# Mutating a nanobody against galectin

The target is a galectin from a placental mammal.

Target sequence: VEATQPIQVGMSIYIQGVASEHMKRFFVNFEVGHGQGADVAFHFNPRFDGWDKVVLNSKQNGSWGNEERKMSMPFRKGAAFELVFMVLTEHFKVYANGQHLFDFSHRFSAFQRVDLVEIHGDVTLSYVQI

Starting nanobody, numbered sequentially: QVQLVESGGGLVQAGGSLRLSCGASGTSFIIVPMGWYRQASGKQRELVASINNYGYPNYADSVKGRFTISRDNAKNTVYLQMNSLKPEDTAVYYCKAGIDIDDRGAEYWGQGTQVTVSS

All structures and binding changes here are computational predictions, not measurements.

## CDR2 and CDR3

The binder's Asn58 grazes target Gly50. Does mutating asparagine 58 to lysine help or harm the starting design, our first reference?

It harms predicted binding greatly, leaving no reliable pose. So faint a contact does not explain the loss.

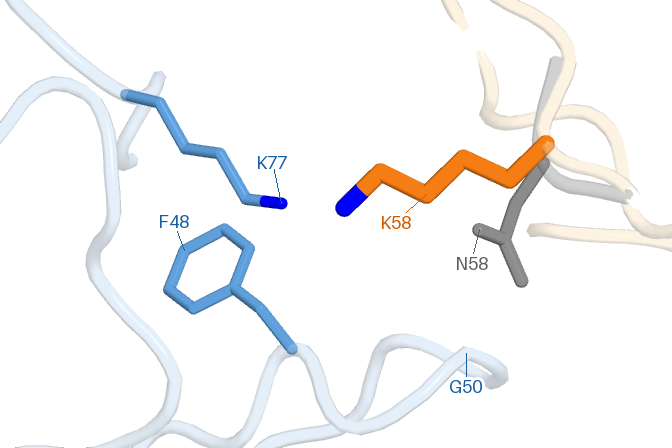
Asparagine 58 to lysine is overlaid on the reference pose, with the old side chain gray, the new one orange and target Phe48, Gly50 and Lys77 blue. Throughout, dashed lines are the polar contacts of just the one model drawn; some don't hold up in repeat predictions, and the text doesn't count them.

The binder's Asp100 hydrogen-bonds to the backbone of target Met71 and Ser72, while its Ile99 and Asp102 skim target Met71 and Lys70. What do isoleucine 99 to proline, aspartate 100 to threonine and aspartate 102 to phenylalanine do together?

They sharply weaken modelled binding, and the pose becomes uncertain. Lost hydrogen bonds or a loop stiffened by proline could be responsible.

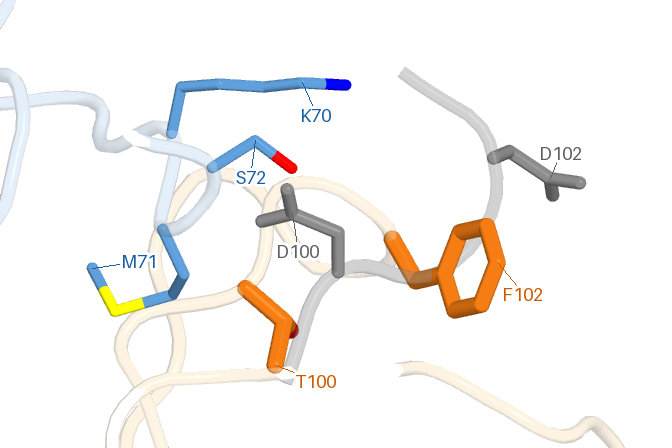
Aspartate 100 to threonine and aspartate 102 to phenylalanine are overlaid near target Lys70, Met71 and Ser72.

The binder's Ser50 and Gly105 bond to the target backbone at Gly50 and Arg69, respectively. Do serine 50 to histidine, aspartate 102 to serine and glycine 105 to tyrosine make a stronger binder?

No, it is predicted to be far weaker, with no dependable placement. Rings may crowd these close approaches.

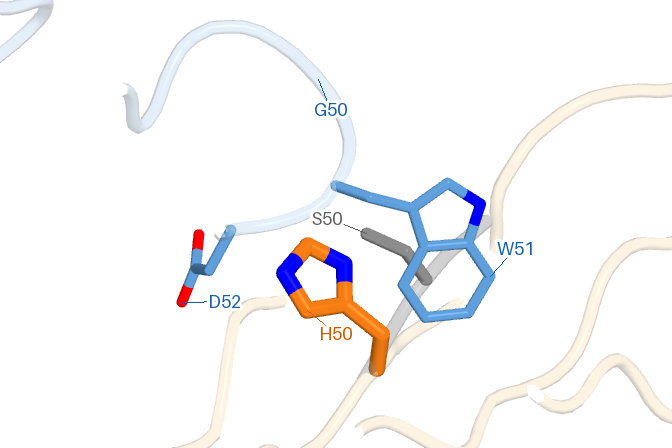
Serine 50 to histidine appears beside target Gly50, Trp51 and Asp52.

## Around target Trp51 and Phe102

The binder's Pro33 and Lys96 rest against target Trp51, and its Asp103 against target Phe102. How is binding affected by proline 33 to tyrosine, lysine 96 to tyrosine and aspartate 103 to glutamine?

Very negatively in the model, which finds no convincing pose. Two tyrosines may overfill the space around the tryptophan, though no mutation is isolated.

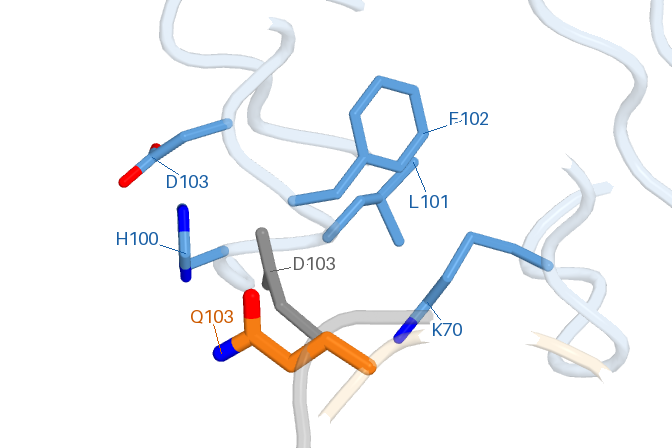
Aspartate 103 to glutamine is shown with target Lys70, Phe102 and Asp103.

The binder's Asp103 also bonds to the backbone of target Asp103, despite their like charges. Is aspartate 103 to isoleucine alone worse than the reference?

Yes, predicted binding is far worse and the pose unresolved. Removing the repulsion apparently cannot make up for losing aspartate's fit and hydrogen bond.

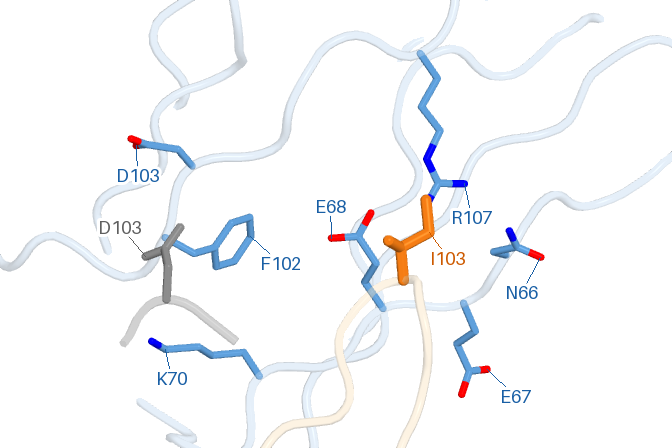
Aspartate 103 to isoleucine is overlaid near target Glu68, Phe102 and Asp103.

The binder's Gly35 brushes target Trp51, and its Tyr56 brushes target Arg76. Do glycine 35 to serine and tyrosine 56 to leucine help or harm?

They harm computed binding severely, and no clear pose emerges. These light contacts do not reveal why.

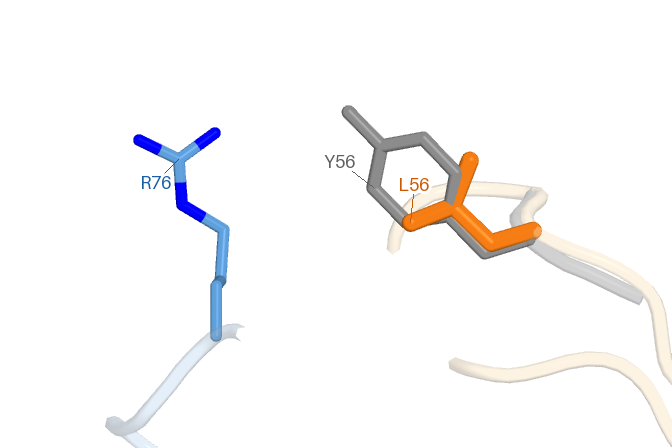
Tyrosine 56 to leucine is overlaid beside target Arg76.

The binder's Asn52 only just reaches target Asp52, while its Asp103 and Gly105 hold the target backbone. What do asparagine 52 to tyrosine, aspartate 103 to glycine and glycine 105 to arginine do?

They greatly weaken predicted binding, leaving the placement in doubt. Changing two backbone partners may unsettle CDR3.

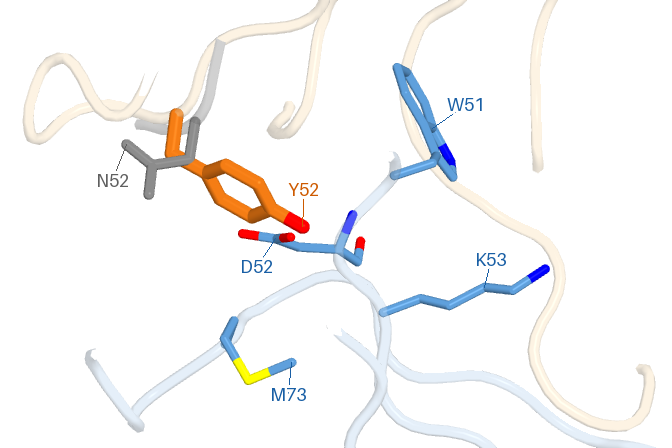
Asparagine 52 to tyrosine is overlaid near target Trp51, Asp52, Lys53 and Met73.

The binder's Lys96 and, faintly, Ala97 touch target Trp51, while its Asp100 holds target Met71 and Ser72. Do lysine 96 to tyrosine, alanine 97 to glycine and aspartate 100 to glycine give a stronger binder?

No, the modelled design is much weaker and lacks a trustworthy pose. Lost hydrogen bonds, a looser loop or tyrosine's bulk could each contribute.

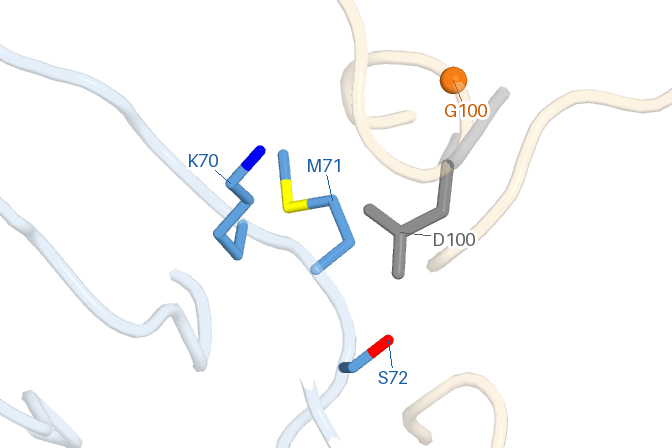
Aspartate 100 to glycine appears with target Lys70, Met71 and Ser72.

## CDR1 and CDR2 against the target's loops

The binder's Tyr54 and Tyr56 lightly touch target Met73 and Arg76, respectively. How is binding affected by tyrosine 54 to aspartate and tyrosine 56 to phenylalanine?

Predicted binding hardly moves, so the starting design remains the reference. The new Asp54 forms a salt bridge with target Arg76, perhaps too exposed to water to add much.

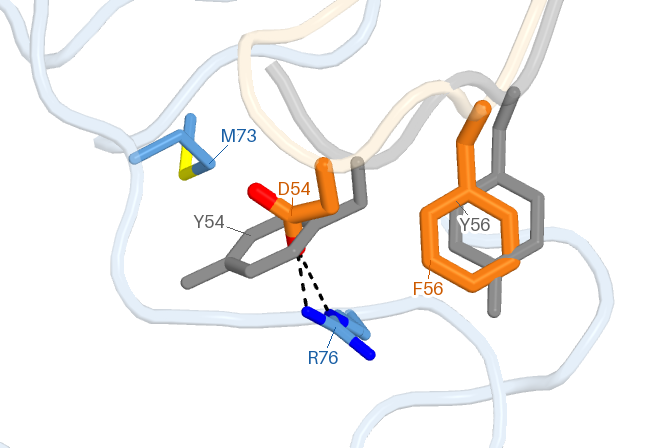
Tyrosine 54 to aspartate and tyrosine 56 to phenylalanine are shown with target Met73 and Arg76.

In CDR1, the binder's Pro33 lies against target Trp51. Is proline 33 to isoleucine worse than the reference?

No, it is predicted to bind better and becomes the reference. Ile33 keeps the tryptophan contact, while the binder's Tyr37 and Asn58 settle against target Trp51 and Gly50, though its Val32 leaves target Ser72. The branched hydrophobic side chain may seat this face more snugly.

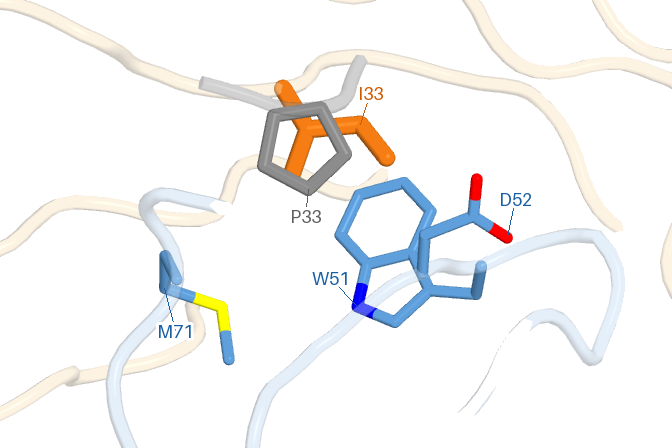
Proline 33 to isoleucine appears beside target Trp51, Asp52 and Met71.

The binder's Asn53 has no steady partner, its Asn58 now rests on target Gly50, and its Ala106 grazes target Met71. Do asparagine 53 to glutamate, asparagine 58 to lysine and alanine 106 to tyrosine help or harm?

They help predicted binding, and all three enter the reference. Lys58 bonds to the backbone of target Phe48 and Gly50 and forms a salt bridge with target Asp52. The other new residues make only faint contact, and the binder's Ser50, Asp100 and Glu107 lose hydrogen bonds.

Lysine's long, positive side chain plausibly suits these backbone oxygens and the nearby acid. Yet it fares badly alone in the starting design, so any benefit seems to depend on Ile33 or the accompanying mutations.

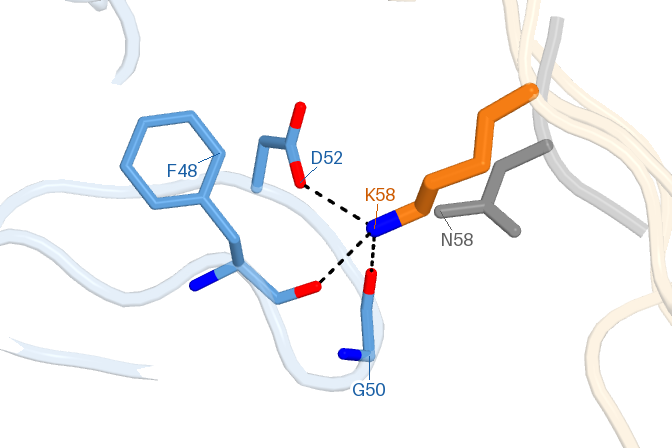
Asparagine 58 to lysine is shown with target Phe48, Gly50 and Asp52.

The binder's Val32 sits against target Met71 and, again, Ser72, while its Asp102 skims target Lys70. What do valine 32 to glutamine and aspartate 102 to glycine do?

They strengthen modelled binding, and both are carried forward. Each position keeps its partners, while the binder's Ile33 gains contact with target Asp52 and its Arg104 with target Leu56. The loops may settle closer, through either mutation or both.

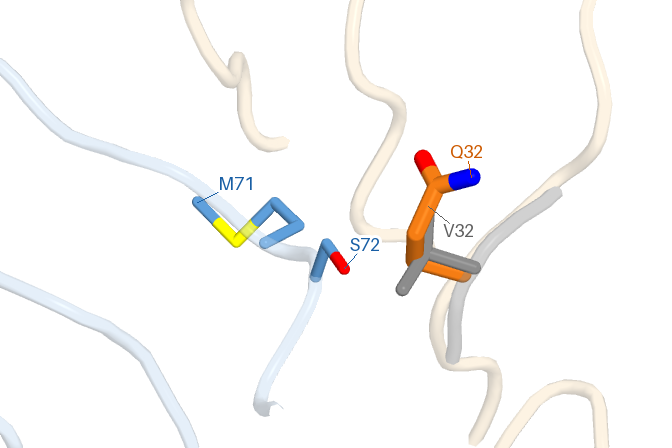
Valine 32 to glutamine appears beside target Met71 and Ser72.

## Around target Trp51 and Met71

The binder's Ile33 touches target Trp51 and Asp52, its Lys58 pairs with that aspartate, and its Gly105 bonds to target Arg69. Do isoleucine 33 to leucine, lysine 58 to asparagine and glycine 105 to serine make a stronger binder?

No, predicted binding is weaker, and the reference stands. Leu33 loses contact with target Asp52, and Asn58 offers it a hydrogen bond in place of a salt bridge. The binder's Asp100 also loses its salt bridge to target Lys70. New hydrogen bonds elsewhere apparently fail to compensate.

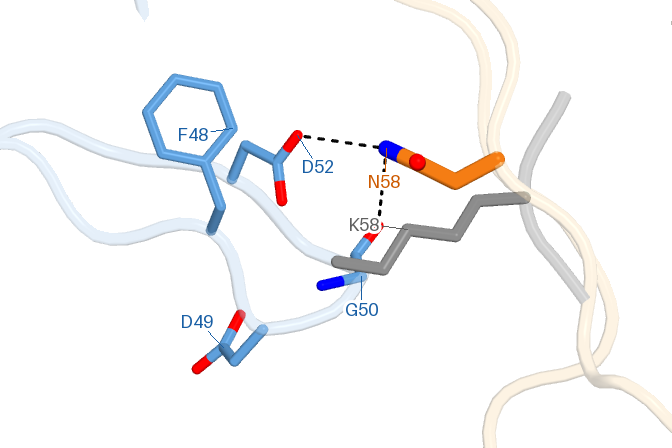
Lysine 58 to asparagine is shown with target Phe48, Asp49, Gly50 and Asp52.

The binder's Gln32 lies against target Met71 and Ser72, and its Lys96 against target Trp51. How is binding affected by glutamine 32 to tryptophan and lysine 96 to tyrosine?

Very negatively in the prediction, with no credible pose. Either ring may be too bulky for its site.

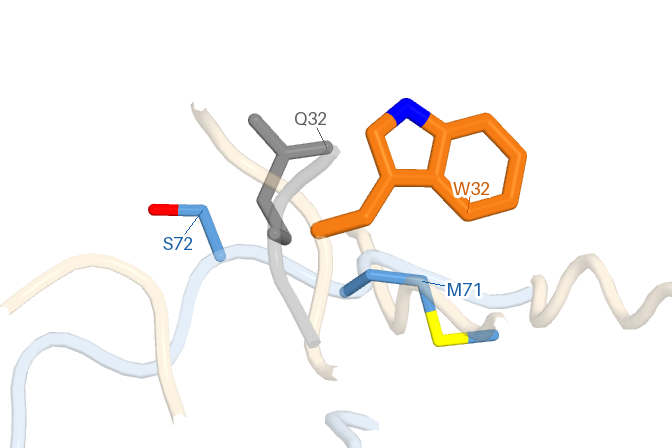
Glutamine 32 to tryptophan is overlaid near target Met71 and Ser72.

The binder's Ile33 and Lys96 both meet target Trp51. Is a design with isoleucine 33 to tryptophan and lysine 96 to phenylalanine worse than the reference?

Yes, its computed binding is far worse. Both rings touch target Trp51, and Trp33 bonds to the backbone of target Asp52, but the binder's Leu47 and Ser50 lose their hold on target Trp51. The larger residues probably displace their neighbours.

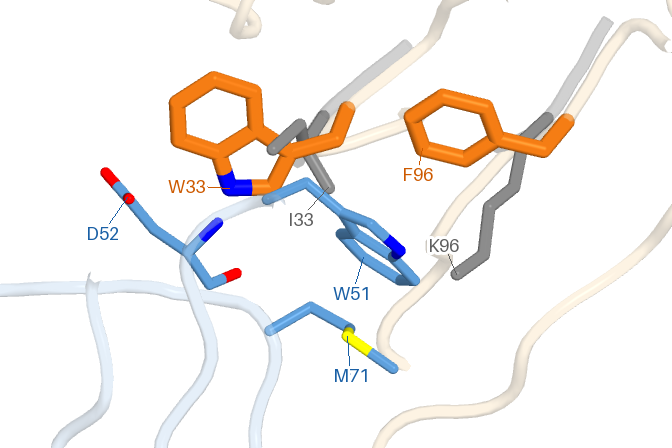
Isoleucine 33 to tryptophan and lysine 96 to phenylalanine appear with target Trp51, Asp52 and Met71.

The binder's Asp100 pairs with target Lys70, and its Gly105 bonds backbone to backbone with target Arg69. Do aspartate 100 to glutamine and glycine 105 to methionine help or harm?

They harm predicted binding greatly. Gln100 bonds to the backbone of target Arg69 and Met71, and Met105 rests against both, but the salt bridge and glycine's hydrogen bond disappear. The pose shifts, and the binder's Ile33 leaves target Trp51 and Asp52, suggesting that CDR3 helps position the whole interface.

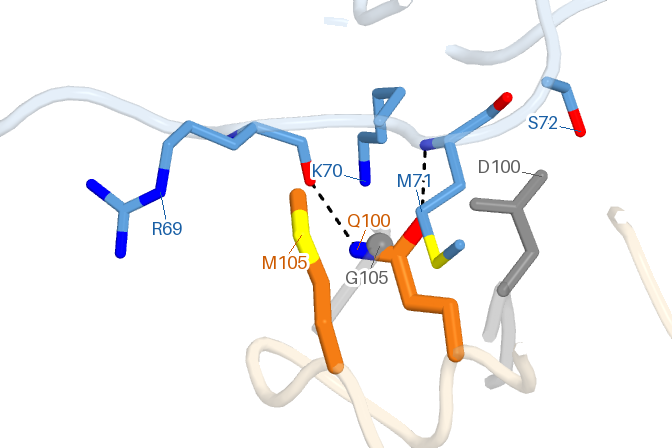
Aspartate 100 to glutamine and glycine 105 to methionine are shown with target Arg69, Lys70, Met71 and Ser72.

## The whole interface

The best design, predicted to bind far better than the start and with a confidently modelled interface, combines valine 32 to glutamine, proline 33 to isoleucine, asparagine 53 to glutamate, asparagine 58 to lysine, aspartate 102 to glycine and alanine 106 to tyrosine.

Its sequence: QVQLVESGGGLVQAGGSLRLSCGASGTSFIIQIMGWYRQASGKQRELVASINEYGYPKYADSVKGRFTISRDNAKNTVYLQMNSLKPEDTAVYYCKAGIDIGDRGYEYWGQGTQVTVSS

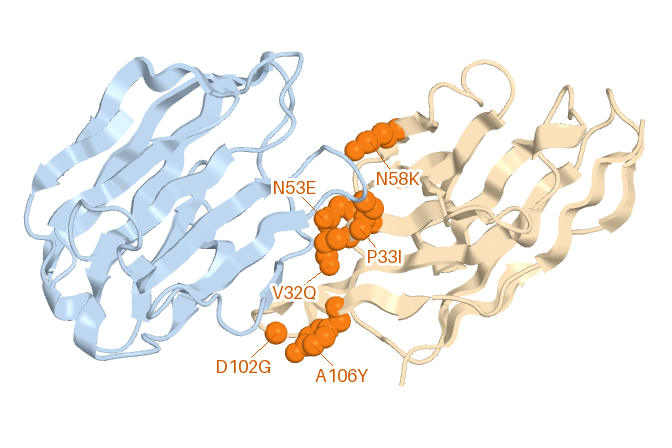
The complex shows the target in pale blue and the binder in pale orange, with mutated side chains as orange spheres.

What does this target want from a binder?

The predictions favor surrounding target Trp51 with the binder's Tyr37, Leu47, Ser50, Lys96 and a medium-sized hydrophobic residue at 33, where isoleucine gives the only gain traced to a single mutation. In that setting, they favor designs with Lys58 reaching target Asp52 and the nearby backbone, and Gln32 against target Met71 and Ser72.

In CDR3, they favor keeping the charges and backbone bonds: Asp100 for target Lys70 through Ser72, Asp103 for the backbone of target Asp103, Arg104 for target Glu68, Gly105 for target Arg69, and Glu107 for target Lys53.

They disfavor designs with aromatic rings at binder positions 33 or 96, larger residues at 105 or replacements for Asp100, although that evidence comes from combined mutations. They also caution against trading the binder's Asp103 for a hydrophobic residue merely because a like charge lies nearby.